# Swapping side chains on a minibinder for HxsD

The target is the His-Xaa-Ser system protein HxsD from Oceanidesulfovibrio: MTNQSTTSRPLGLLREIMETIGLEATYAYDDLVFASHNVYLVQFPEDAGGSLRLFFNKDCEEDTARAIENAFVQEAARRDLKAVRAGLYELIASEEDEEIEVTLMPEAD

The starting design is a 78-residue minibinder: PRRPRLENADGSPIRAMTREELLDDLVDIFRRRYGRPNFTREDAERKMEEYLERGIVIPYTNKKGRQKYILFEPYNLQ

Modelled complex:
């Protein structure tokens, strides 16, 4: 059976995961989905079967990030999805027009 | 790596806004995109309070130390 939900961007499942751990998805742009309260975001993998990539706000306390990471990975696994903590992110308002850019800061391997 | 500039549902750039700018945007959004022509400025104030509590509106302190707000509008999740 060919199933369109086996895409690299399973938004419906991602929203279920995020709501279950208590931080609803609030905004999506391209391959990024932001959790409420600017705490973390999720980047979809390039290919189906790849891992969802978690980025935490650089200002997120490490204990909070670790708790969210653990809960997210567990809930994703229950839905046959892989998830990994990939790094930090920052929202930057440009000085000129205060337009918001997101900067991803992946962890080096 | 590219640093994308975030966009509202209508393709305009998301920007850090004053409280007054945010309230104006909420009135426009609910009247035009959500089909609520009777949505008032007072309704926007209540919605801003709700969105702050839900973490959809994010407080942002700019480099000059001034309090601004970012709206991450859920409409993009449809």

The site centers on target strands carrying Tyr27, Tyr29, Phe34, Leu91 and an acidic run from Glu98 to Leu104, with a loop around His37 alongside. Nothing here was measured: every structure and outcome is a computed prediction. Each mutant is made from the best design so far, the current lead.

## 1. L6Y+A16K

L6Y+A16K in the binder is predicted to weaken binding sharply, leaving no reliable pose. In the lead, Leu6 nestles among the target's Tyr27, Tyr29, Phe34 and Val102, while Ala16 hydrogen-bonds backbone to backbone with target Glu98. Tyrosine may be too bulky for that pocket, but either swap could be responsible.

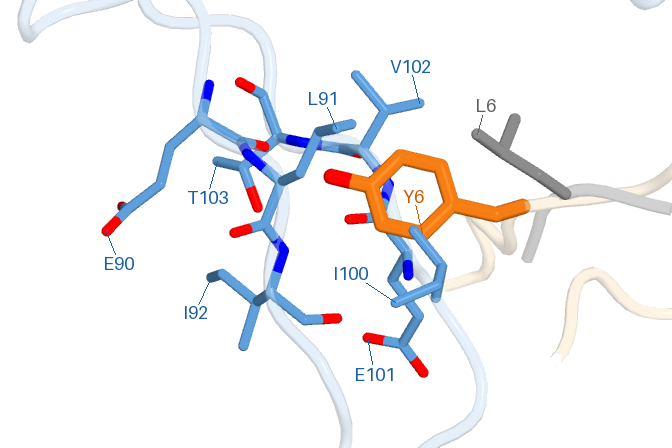
L6Y laid onto the earlier pose near target Leu91, Ile100 and Val102, with the old side chain gray, the new one orange and target residues blue. In every panel, a dashed line is a polar contact in that particular model; the description keeps to bonds found in a majority of the models.

## 2. R3L

Next to the current lead, the R3L mutant is expected to bind about equally well. On the binder's first strand, Arg3 rests against target Thr103, whereas leucine only grazes target Tyr29. Binder Arg15 gains a salt bridge to target Glu99 as binder Arg5 loses one to target Glu101, perhaps an even trade.

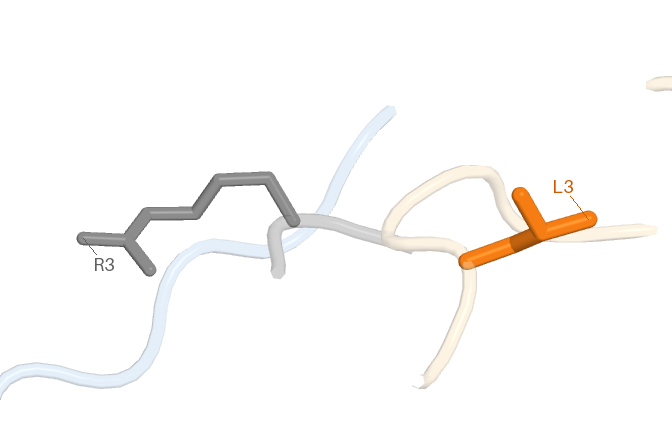
R3L, with the old binder laid onto the new pose and no target residue close enough to draw.

## 3. I58M+Y60R

The I58M+Y60R mutant's predicted affinity is lower than the lead's. On the binder's second strand, Met58 keeps isoleucine's contacts with target His37 and Asn38. Arg60, however, gives up most of tyrosine's packing on target Ala93 and its hydrogen bond to that backbone. This is a plausible cause, though the swaps come together and binder Leu77 also loses contacts.

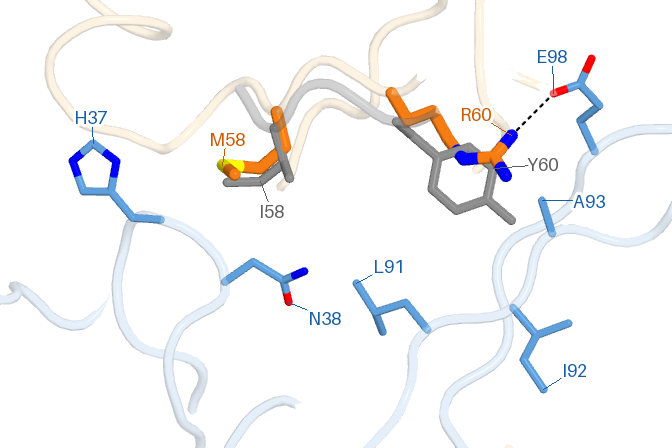
I58M and Y60R beside target His37, Asn38 and Ala93.

## 4. F72H

With F72H in place, the binder falls far short of the lead in the model and has no dependable pose. Its loop residue Phe72 normally lies against target Tyr27 and Leu91. A smaller, more polar ring probably suits this greasy patch poorly.

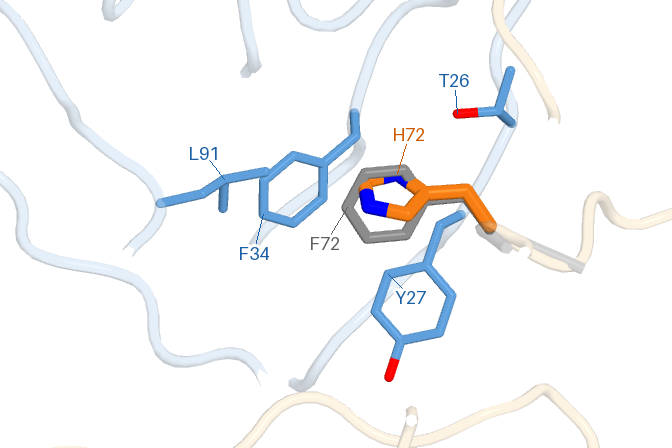
F72H near target Tyr27, Phe34 and Leu91.

## 5. L6I+E53T

L6I+E53T leaves computed binding about as it is. Binder Ile6 stays in leucine's pocket, exchanging target Phe34 for Ile100, so another aliphatic side chain appears to fit. In the binder's second helix, Thr53 keeps the hydrogen bond to target His37, which comes from its backbone.

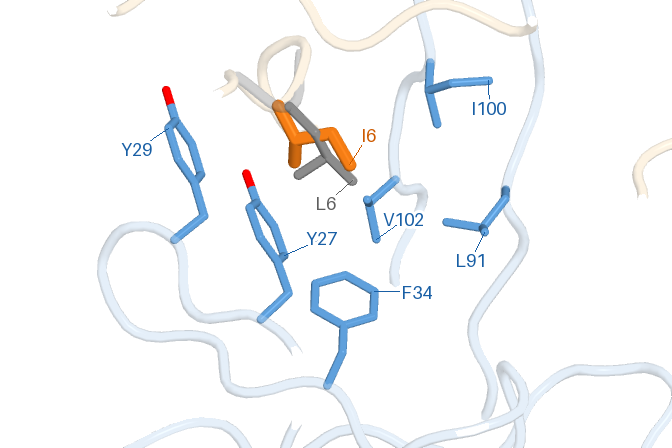
L6I among target Tyr27, Tyr29, Phe34, Ile100 and Val102.

## 6. R3W

Compared with the lead, R3W is predicted to bind about as well. Tryptophan leaves target Thr103 and spreads across Tyr29, Asp30, Asp31, Leu32, Val102 and Leu104. It forms a backbone hydrogen bond with target Val102, but binder Pro4 loses its own, and binder Leu6 slips off target Phe34. Those losses may cancel the extra packing.

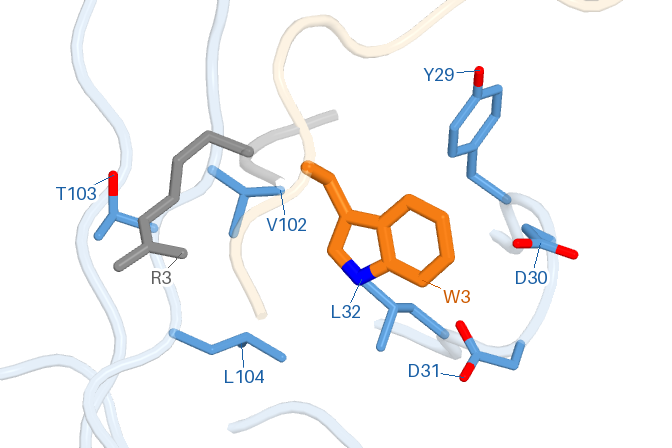
R3W beside target Tyr29, Leu32, Val102 and Leu104.

## 7. R5H+A16I

Modelled affinity for R5H+A16I is far below the lead's, and no trustworthy pose emerges. Binder Arg5 had formed salt bridges with target Glu99 and Glu101, which a shorter, mostly neutral histidine would struggle to replace. Isoleucine might also crowd the binder's Ala16 position against target Glu98. The two effects cannot be separated.

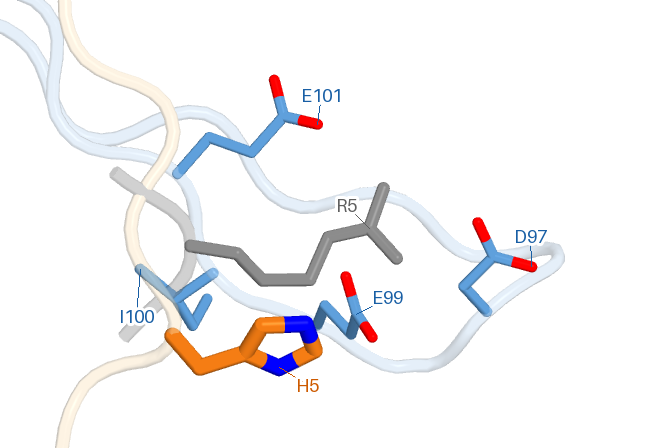
R5H near target Asp97, Glu99 and Glu101.

## 8. P74Y+L77F

Carrying P74Y+L77F, the binder roughly matches the lead in the prediction. In its tail, Pro74 only brushes target Thr26, while Tyr74 hydrogen-bonds to that backbone and leans on target Arg15. Phe77 retains only Ala28 from leucine's hold on target Arg15 and Ala25 through Ala28. The gain and loss may offset each other.

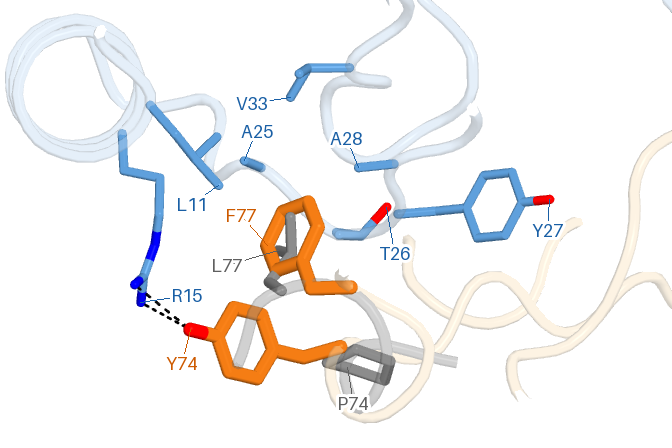
P74Y and L77F near target Arg15, Thr26 and Ala28.

## 9. P4I

P4I is predicted to strengthen binding, and this mutant becomes the current lead. Like proline, binder Ile4 packs against target Val102 and hydrogen-bonds to its backbone, but it also reaches target Tyr29 and Leu104. A branched hydrophobic side chain favors strands, and it likely covers this patch better while preserving the pairing.

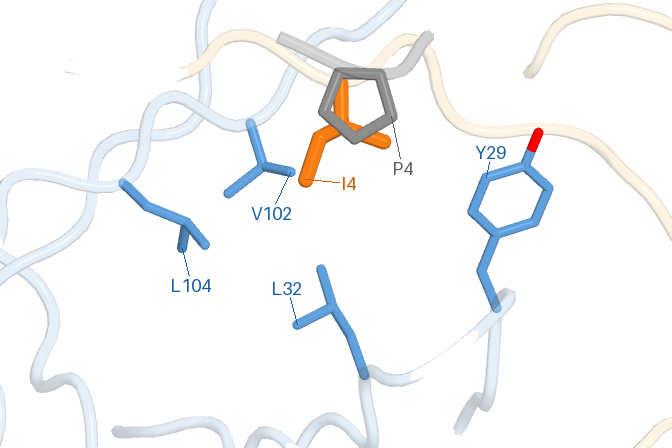
P4I among target Tyr29, Leu32, Val102 and Leu104.

## 10. E53K

Against the new lead, E53K shows much the same computed binding. The binder's backbone hydrogen bond to target His37 survives the charge reversal, suggesting that this side chain contributes little.

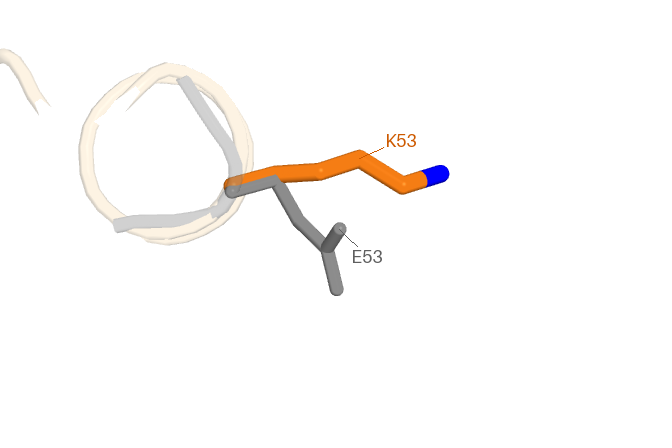
E53K, with no target residue close enough to draw.

## 11. P13S+F72N

The expected affinity of P13S+F72N is much lower than the lead's, and the model cannot place the binder with confidence. Binder Pro13 had rested on target Glu99, and Phe72 on target Tyr27 and Leu91. A polar residue at 72 is the likelier culprit, given F72H, though serine could also loosen the loop at 13.

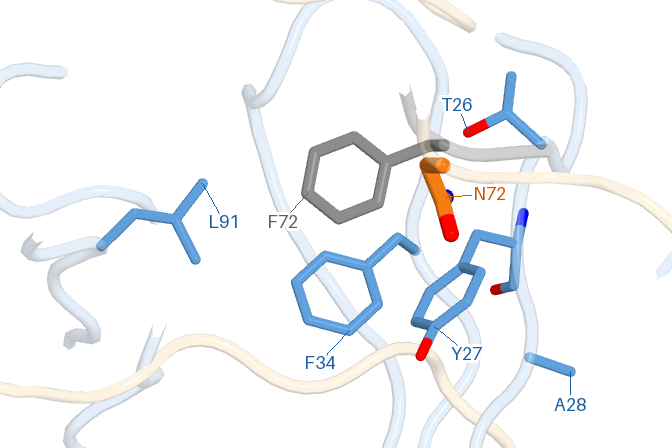
F72N laid onto the earlier pose near target Tyr27, Phe34 and Leu91.

## 12. I14M+E73D

With I14M+E73D in place, the binder is predicted to outperform the lead, and both swaps carry forward alongside P4I. Binder Met14 keeps isoleucine's packing on target Tyr27 and Ile100 and its backbone bond to Ile100. Binder Asp73, like glutamate, only skims target Thr26 and Tyr27.

The differences lie elsewhere: binder Phe72 gains target Phe34 and Pro74 settles on Thr26, while Leu77 lets go of Tyr27. The loop may seat better, but neither swap can be credited alone.

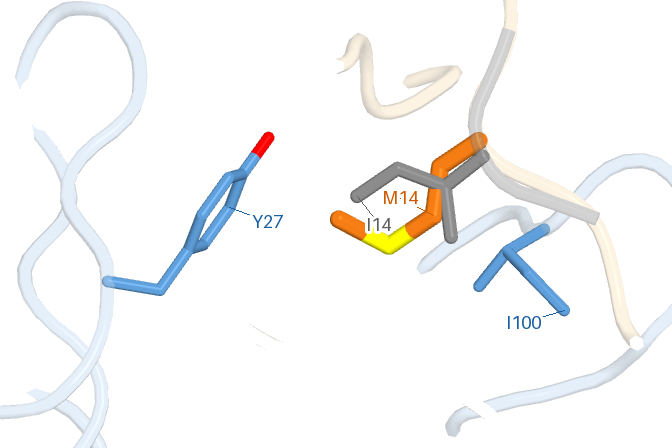
I14M beside target Tyr27 and Ile100.

## 13. R33Y+E53R

R33Y+E53R makes little difference to modelled binding. Position 33, in the binder's first helix, has no lasting target contact as arginine or tyrosine. Binder Arg53 loses the backbone bond to target His37, apparently at little cost.

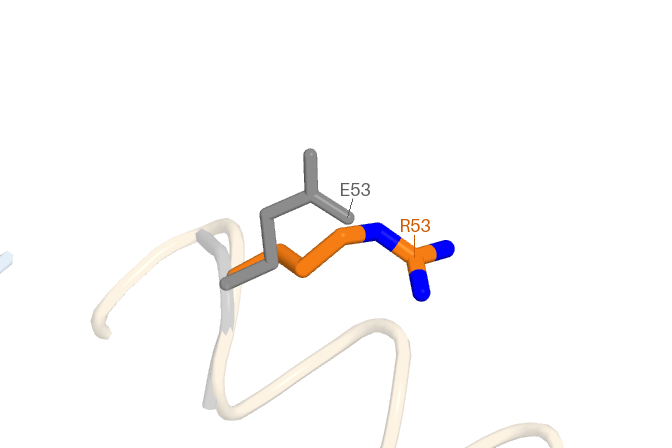
E53R, with no target residue near enough to appear.

## 14. T61I

Next to the lead, T61I is expected to bind equally well, or nearly so. Neither side chain at this spot on the binder's second strand holds a steady target contact. Binder Leu6 picks up target Ile100 without evident benefit.

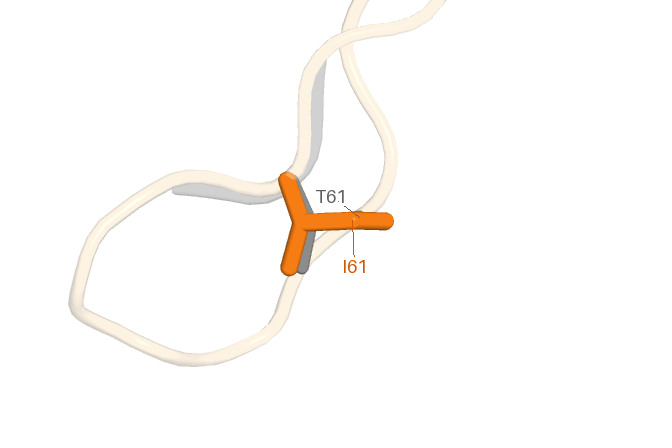
T61I, with no target residue within drawing range.

## 15. R2K+G55T

R2K+G55T has lower predicted affinity than the lead. Binder Lys2 keeps the backbone bond to target Leu104 but loses arginine's packing there and its salt bridges to target Asp30 and Asp31. Binder Thr55 contacts target His37 through its side chain in place of glycine's backbone pairing, and binder Glu53, Arg54 and Ile58 all lose their hold on that histidine. Either disruption could explain the drop.

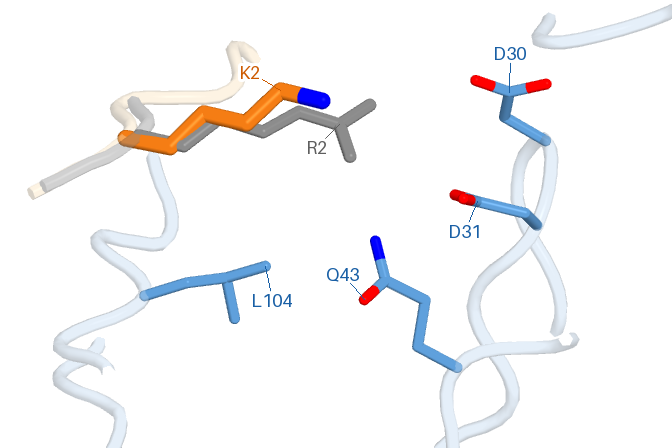
R2K near target Asp30, Asp31 and Leu104.

## 16. E53F+I58L

With E53F+I58L, the binder's computed binding is about level with the lead's. Its Phe53 keeps the backbone bond to target His37, and Leu58 packs on target His37 and Asn38 as isoleucine does. Preserving those contacts probably explains why so little changes.

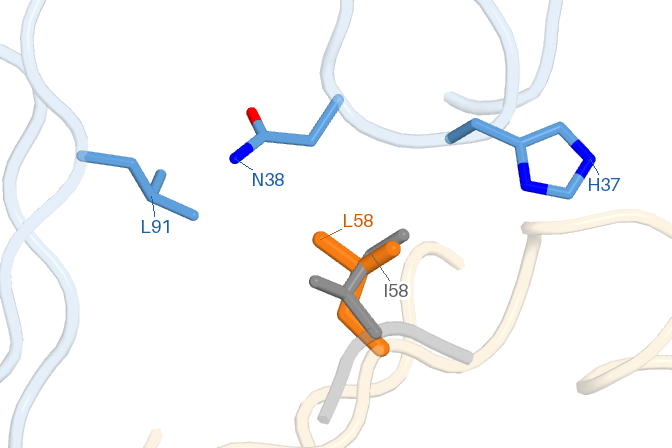
I58L near target His37, Asn38 and Leu91.

## 17. E53R

E53R alone leaves predicted binding essentially unchanged. Binder residues 53 and 54 both lose their backbone bonds to target His37, so those bonds seem dispensable while the other contacts hold.

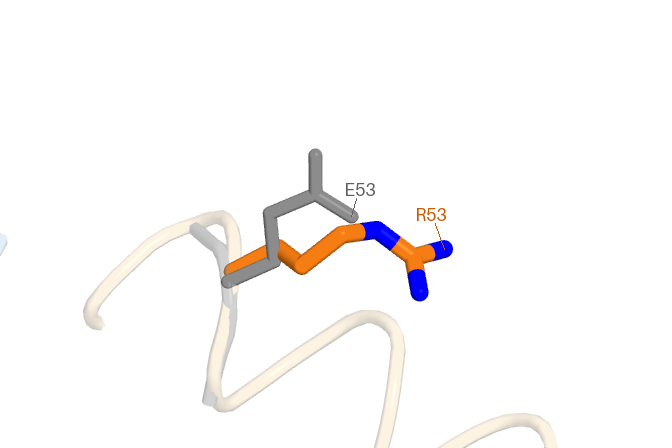
E53R as a single swap, with no target residue close enough to show.

## What HxsD wants from a binder

The best design, predicted to bind better than the start, combines P4I+I14M+E73D: PRRIRLENADGSPMRAMTREELLDDLVDIFRRRYGRPNFTREDAERKMEEYLERGIVIPYTNKKGRQKYILFDPYNLQ

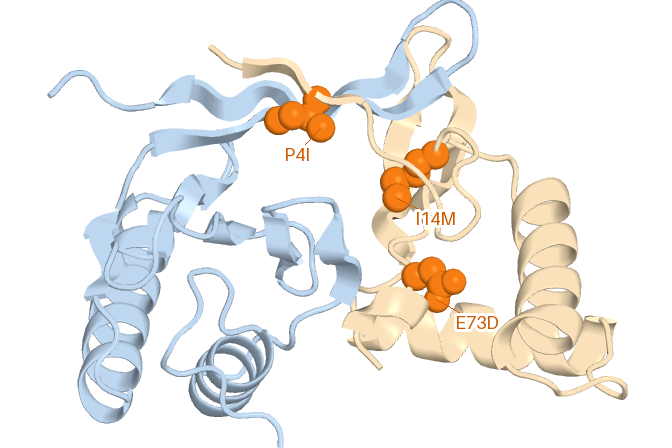
The whole final complex, with the target pale blue, the binder pale orange and the side chains that differ from the start as orange spheres.

The predictions favor a binder that pairs its backbone with the target's Glu98 to Leu104 stretch and covers the neighboring hydrophobic surface. That means isoleucine at binder position 4, leucine or isoleucine at 6, and phenylalanine at 72 against target Tyr27, Phe34 and Leu91. Met14 and Asp73 are favored as a pair.

Around that core, the predictions support keeping binder Arg2 and Arg5 opposite the target's acidic residues, Ala16 by target Glu98, Gly55 by target His37 and Tyr60 on target Ala93. Each was changed only in a double mutant, so its individual role is uncertain. Binder positions 3, 33, 53 and 61 tolerate the swaps tried, with no clear gain.

The clearest thing to avoid is a polar side chain at binder position 72. Tyrosine at 6, histidine at 5 and larger residues at 16 also deserve caution, since each appears in a mutant whose predicted binding falls steeply.